Shaping a minibinder for a SiaC family protein

The surface covered by the binder was a mostly helical patch on a SiaC family regulatory phosphoprotein domain-containing protein from Chlorobiales. It had a greasy middle, with lysine and arginine along one side and glutamates along the other. The binder, 70 residues long, laid its first helix across this patch, with its second helix touching the edge. All structures and binding outcomes described here came from computation, and none was measured.

Target sequence: MNNLSVNPTKTTPQISFNADSGVLEVSGQSYPESAVEFYQPIMDWLNQFFSNSTKQVELNFKLNYFNTSSSKCILNILRLFEKAHAEGKPVKVNWYHHEADEQMQETGEEFAEHLTMPFKVISFK

Starting binder sequence: QLTVEDAIALLKIAYRQLKRTAGPGEVPRILRQLAEEFLEEIDGSEEHRERMRRSFERFIRELVEELRRR

Folding the sequences together gives this model.
């Protein structure tokens, strides 16, 4: 199965999904004109990955900003991981935020409140 | 398919983003617009969506009241 690599733009995050290592990363900022169109290939890749693999999967969010339409797409990704977790697949999510970014911290905690899978909110300097 | 629980979580996240930057009248207006968009994605009868619309409105009123206490 191929990796998914999407270069960042001013309005869209970098996507670095490694199928072999199971290390998946979303970084930068997200306010695309159409979040559905931007995130659809990401959802397609994840569905294929979970259909073909039982590897441990680590999803890392390193976002400094995202808009509401992106929030919905992010929640859909997290629900896909939660479903995999309920099926017994070893998944975890790390939500990174700059230590001064209280809004991003609180957003990560809000997402975590609705999930049972391993989910860590991690501050960095 | 969007669940009601998911829509509530998204409204909370949008509220946290708006309360720092938007004017007092804009927060409830923008949240209501988002709630209508979410209602279009909830599967069910028109009666079900109308019940959910009332539920979202109640929730938005609670958030706006919290904003006024700041």

Each trial made substitutions in the best design so far, initially the starting binder, and was compared with that design.

Trial 1 combined I13K and E41N, and the prediction was a large impairment. The binder's Ile13 had rested against the target's Thr107, Glu110 and Phe111, while its Glu41 formed a salt bridge with the target's Lys72. The variant could not be placed reliably, so its contacts were unknown. Burying a charge beside Phe111 could have been costly, but so could losing the bridge.

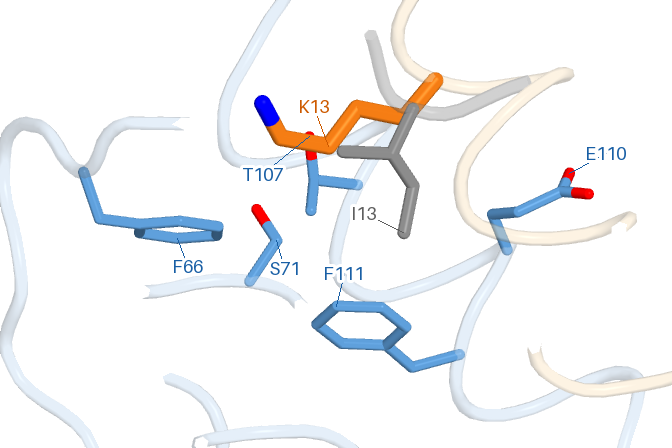
I13K near the target's Thr107, Glu110 and Phe111, with the old side chain in gray, the new one in orange and target residues in blue. Each close-up shows one of several predicted models, with close polar atoms joined by dashes; the text goes by what most predictions agree on, which may be fewer bonds.

With K12D in trial 2, the binder's predicted hold on the target loosened. Lys12 had formed a salt bridge with the target's Glu110. The aspartate instead put a negative charge close to Glu110 and Glu113, probably turning attraction into repulsion. The binder's Ile13 also lost touch with the target's Thr107.

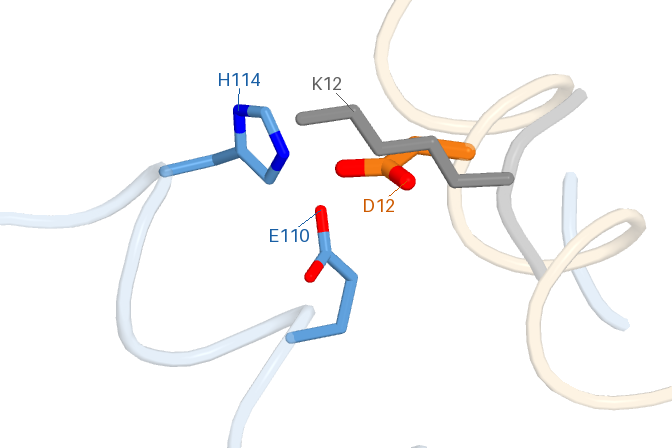
K12D beside the target's Glu110 and His114.

Computed binding strength for the A9D variant, in trial 3, was far lower than for the best design so far. Ala9, in the first helix, had sat against the target's His114. No dependable placement emerged for the variant. A carboxylate is expensive to shield from water, and the target's nearby glutamates probably made it even less welcome.

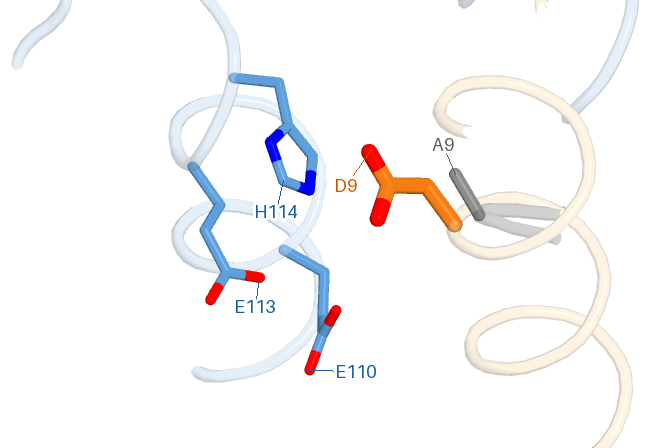
A9D near the target's Glu110, Glu113 and His114.

The binder bearing D6N and L10M, in trial 4, was predicted to engage the target less tightly. Asp6 had touched the target's Leu75 and paired with its Arg79, while Leu10 nestled against Ser71, Lys72 and Leu75. How the variant sat was uncertain. Asparagine lacks the charge for a salt bridge and methionine is more flexible than leucine, so either could have contributed.

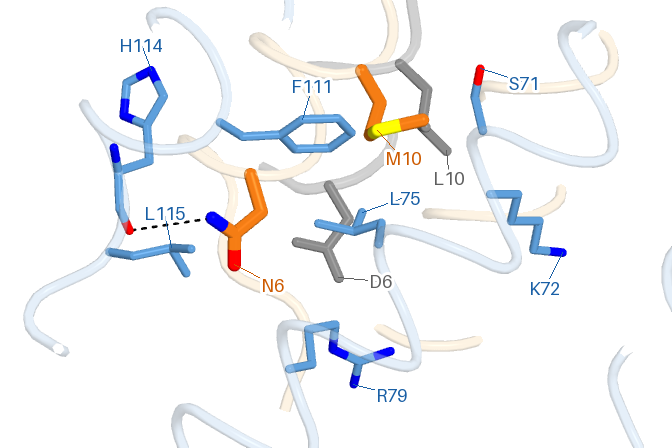
L10M and D6N near the target's Ser71, Lys72, Leu75 and Arg79.

Trial 5 brought I13V and Q17Y, a probable impairment. Valine kept the isoleucine's contacts with the target's Thr107, Glu110 and Phe111. Gln17, however, had made a hydrogen bond to the backbone of the target's Phe66, and tyrosine gave this up to lean on Gln103. The missing bond was the likelier cause, although the substitutions were not separated.

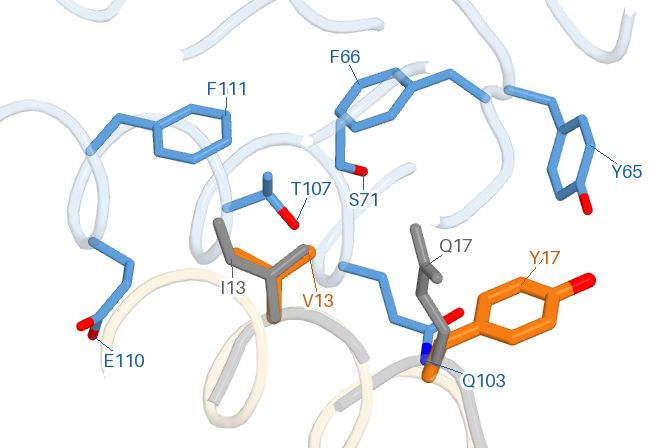
I13V and Q17Y among the target's Phe66, Gln103, Thr107 and Phe111.

With L10T and I13Y in trial 6, the modelled grip weakened. The smaller, polar threonine only grazed the target's Thr68, Ser71 and Leu75, where leucine had fitted closely. Tyr13 reached Phe66 and hydrogen bonded to its backbone, keeping Thr107 but leaving Glu110 and Phe111. The binder's Leu2 and Glu5 gained contacts too, but these apparently could not make up for the disturbed center.

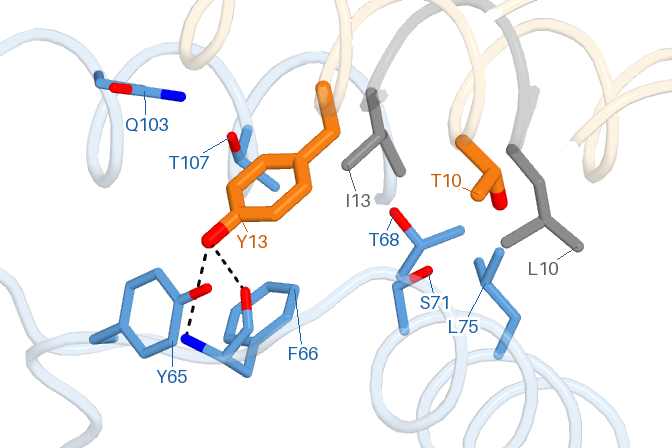
I13Y and L10T near the target's Phe66, Ser71, Leu75 and Thr107.

Predicted binding for A9I, in trial 7, was far stronger than for the best design so far. Alanine had reached only the target's His114, whereas isoleucine also met Leu75, probably filling a nonpolar gap. Elsewhere, the binder's Glu5 gained a salt bridge with the target's Arg79, Lys12 met His114, and Arg16 settled against Glu106. A9I was carried forward.

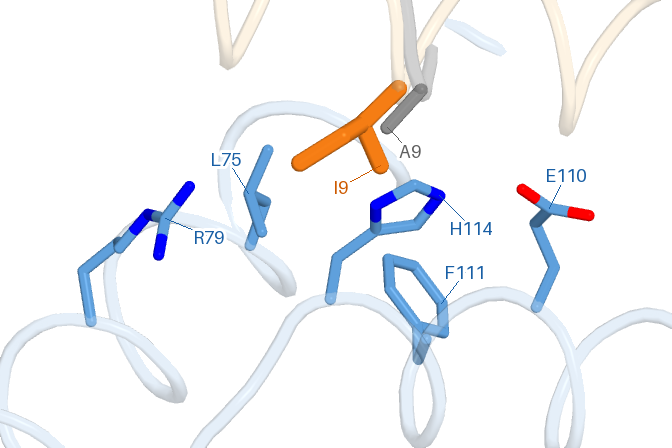
A9I among the target's Leu75, Phe111 and His114.

The binder carrying F38Y and H48E, in trial 8, was expected to engage the target more tightly. Position 38, in the second helix, only brushed the target's Thr68 with either ring. Position 48, in the third helix, had no lasting contact before or after, and the binder's Lys12 drew away from the target's His114. The contacts did not explain the gain. Both substitutions joined A9I in the best design so far.

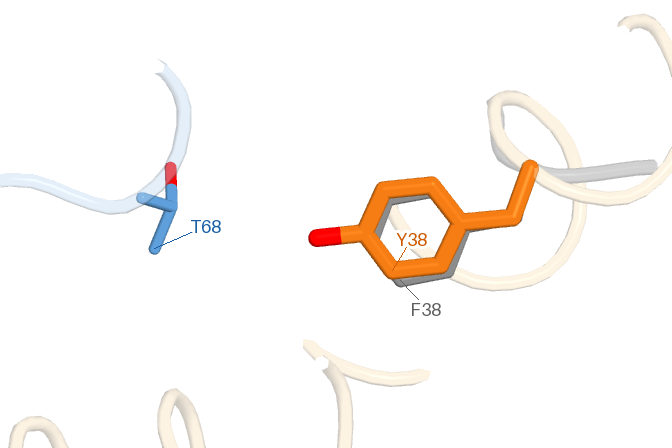
F38Y beside the target's Thr68.

K12F and E41K together, in trial 9, were a likely setback for binding. Phe12 still lay against the target's Glu110, and Lys41 against its Lys72, but neither could form the former salt bridge, and position 41 now faced a like charge. A bridge from the binder's Lys19 to the target's Glu106 also disappeared. Poorer charge matching seemed a reasonable explanation.

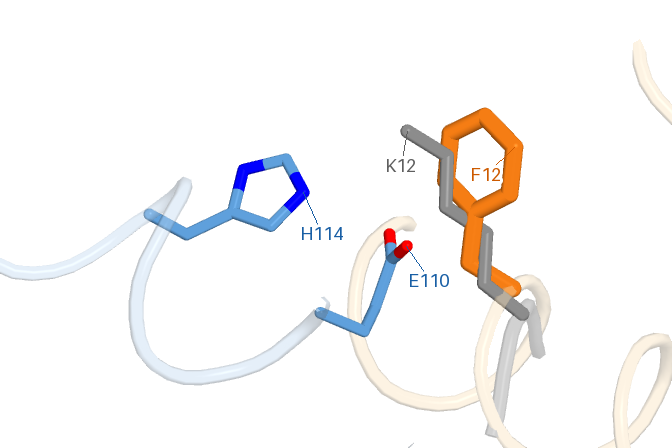
K12F beside the target's Glu110 and His114.

With R20L and L34G in trial 10, the computed hold slackened. Arg20 had lain along the target's Glu102 and Gln103 and formed salt bridges with Glu102 and Glu106. Leucine, shorter and uncharged, scarcely reached Glu102 and Gln103. Glycine removed Leu34's contact with the target's Thr68 and may also have softened the second helix, so the cause remained ambiguous.

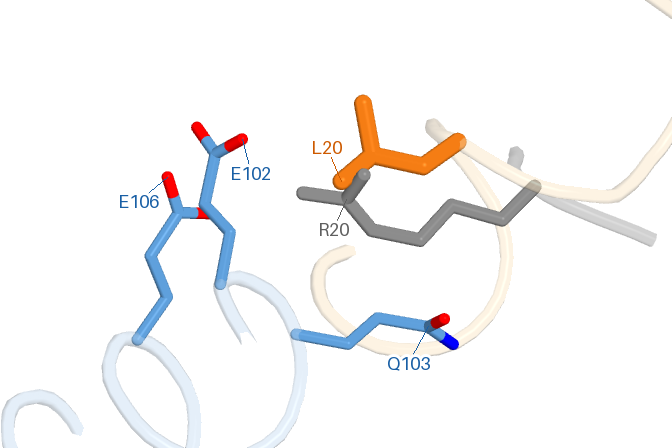
R20L near the target's Glu102, Gln103 and Glu106.

Modelled affinity for the R20K and E41P variant, in trial 11, was lower than for the best design so far. Lysine kept the positive charge but lost Arg20's salt bridges and only skimmed the target's Glu102 and Gln103, suggesting that arginine's reach and broad tip mattered. Proline, however, removed Glu41's bridge to the target's Lys72 and tends to disrupt helices, so it could equally have been responsible.

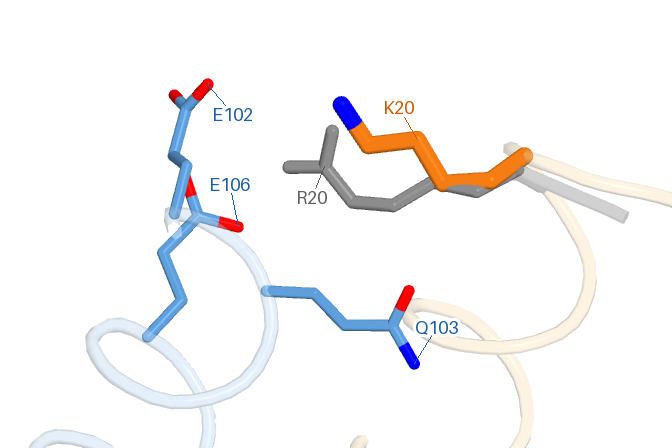
R20K near the target's Glu102, Gln103 and Glu106.

The binder bearing L10F, in trial 12, was predicted to engage the target far less tightly. Phenylalanine touched the same target residues as leucine, Ser71, Lys72 and Leu75, while the binder's distant Lys19 lost its bridge to Glu106. Those contacts hardly accounted for so large a drop. One possibility was that the rigid ring fitted poorly and nudged the helix.

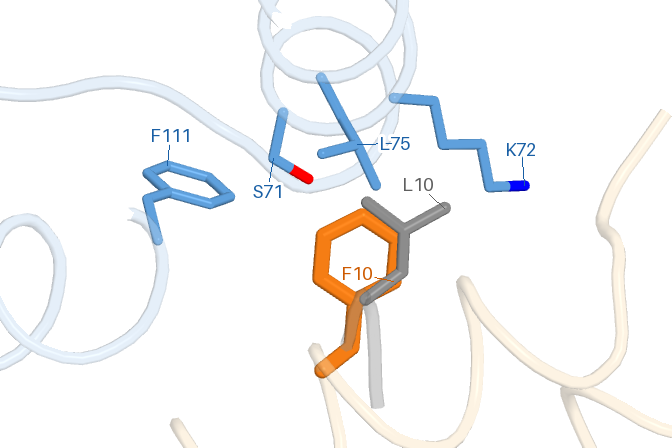
L10F among the target's Ser71, Lys72, Leu75 and Phe111.

Trial 13 paired I9Q with Q17Y, and the forecast was an impairment. Ile9 had by now rested against the target's Leu75, Phe111 and His114. Glutamine traded that for hydrogen bonds to Arg79 and the backbone of Glu110 and Phe111. Tyr17 again gave up the bond to the target's Phe66, and the binder's Lys19 lost its bridge. The new polar contacts apparently did not repay these combined losses.

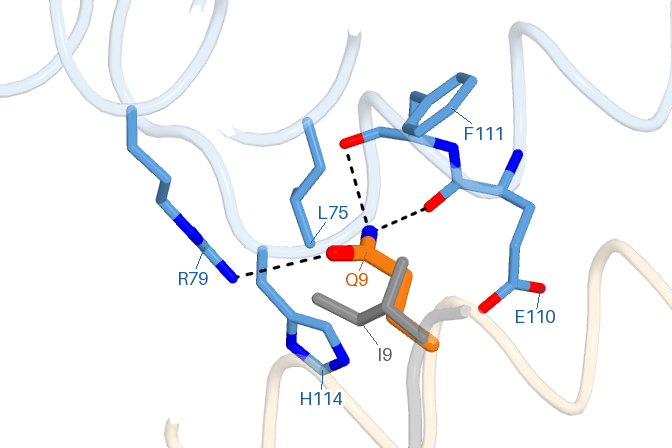
I9Q among the target's Leu75, Arg79, Glu110 and Phe111.

With I9G in trial 14, the expected hold loosened. Lacking a side chain, glycine left the target's Leu75, Phe111 and His114 and came only faintly into contact with Glu110. The binder's Glu5 gained a hydrogen bond to His114, but its Lys19 and Arg20 lost bridges to Glu106 and Glu102, respectively. This supported the idea that position 9 benefited from nonpolar bulk.

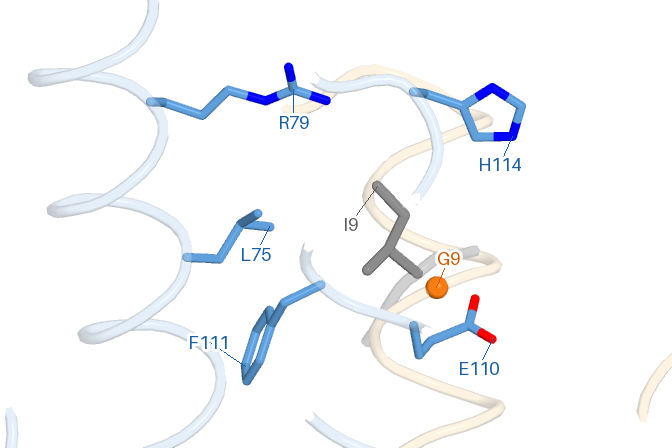
I9G near the target's Leu75, Glu110, Phe111 and His114.

Computed binding for the L10I and K12M variant, in trial 15, was much weaker than for the best design so far. Ile10 kept leucine's neighbors on the target, though branching closer to the backbone may have altered the fit. Met12 touched the target's Glu110 without the lysine's salt bridge, and the binder's Arg16 and Lys19 each lost a contact with Glu106. Neither substitution could be singled out.

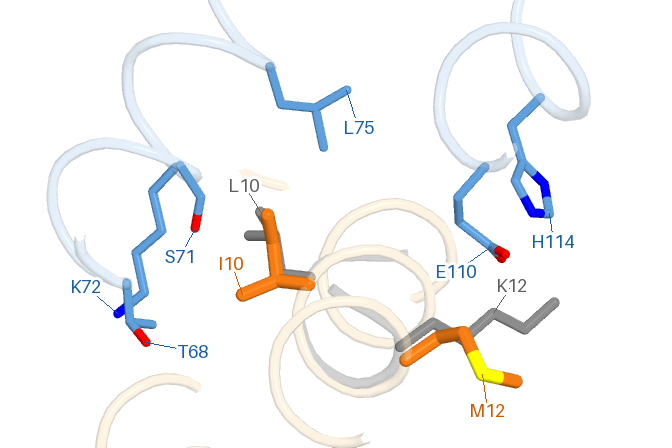
L10I and K12M near the target's Ser71, Lys72, Leu75 and Glu110.

The binder with I13V and L34Y, in trial 16, was predicted to engage the target about as tightly as the best design so far. Valine kept the target's Glu110 and Phe111 but slipped from Thr107, while tyrosine added a hydrogen bond to leucine's contact with Thr68. The binder's Lys12 and Arg16 lost bridges to Glu110 and Glu106, respectively. Gains and losses may have cancelled, and neither substitution was kept.

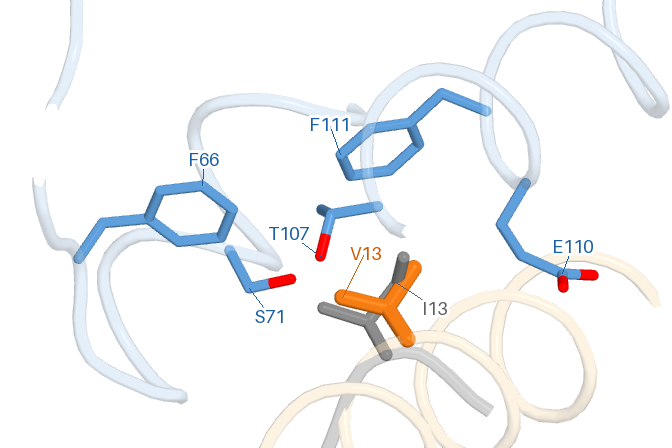
I13V near the target's Thr107, Glu110 and Phe111.

R16L and R61D, in trial 17, were a probable improvement. Arg16 had formed salt bridges with the target's Glu106 and Glu110. Leucine lay against both instead, perhaps covering their carbon stems while the binder's Lys12, Lys19 and Arg20 still answered their charges. Position 61, in the third helix, had no persistent target contact as either residue, though an indirect effect remained possible. Both substitutions were kept.

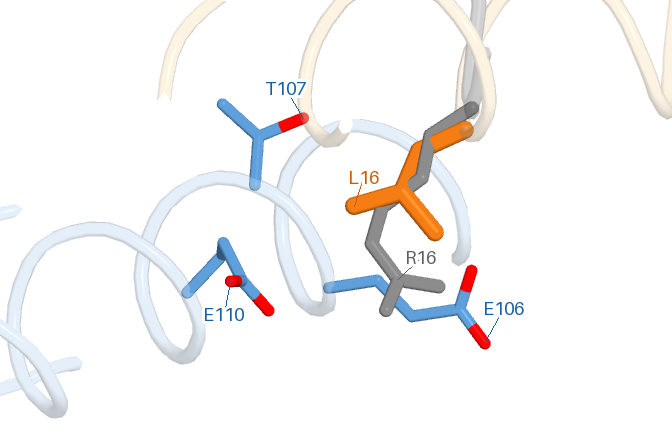
R16L beside the target's Glu106, Thr107 and Glu110.

That design was the best overall, carrying A9I, R16L, F38Y, H48E and R61D. It was predicted to bind far more strongly than the starting binder, with a confidently modelled interface.

Final binder sequence: QLTVEDAIILLKIAYLQLKRTAGPGEVPRILRQLAEEYLEEIDGSEEERERMRRSFERFIDELVEELRRR

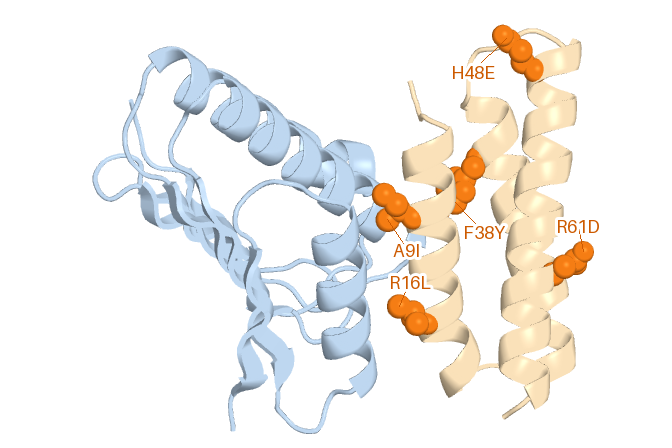
The whole final complex, with the target in pale blue, the binder in pale orange and side chains that differ from the start as orange spheres.

For this target, the predictions favored a first helix with a well fitted aliphatic center: Ile9 against the target's Leu75, Phe111 and His114, Leu10 against Ser71, Lys72 and Leu75, and Ile13 against Thr107, Glu110 and Phe111. Every design that replaced Leu10 fared worse, whereas valine at 13 was tolerated in one combination.

Around that center, they favored complementary charges. The binder's Glu5 and Asp6 faced the target's Arg79, and Glu41 faced Lys72, while Lys12, Lys19 and Arg20 met Glu110, Glu106 and Glu102. Gln17 supplied a hydrogen bond to the backbone of Phe66. Position 16 could do without a charge, at least alongside R61D.

The clearest things to avoid, according to the predictions, were aspartate at 9 or 12, glycine at 9 and phenylalanine at 10. Paired substitutions also cautioned, less firmly, against glutamine at 9, lysine at 13, tyrosine at 17, and giving up Arg20 or Glu41.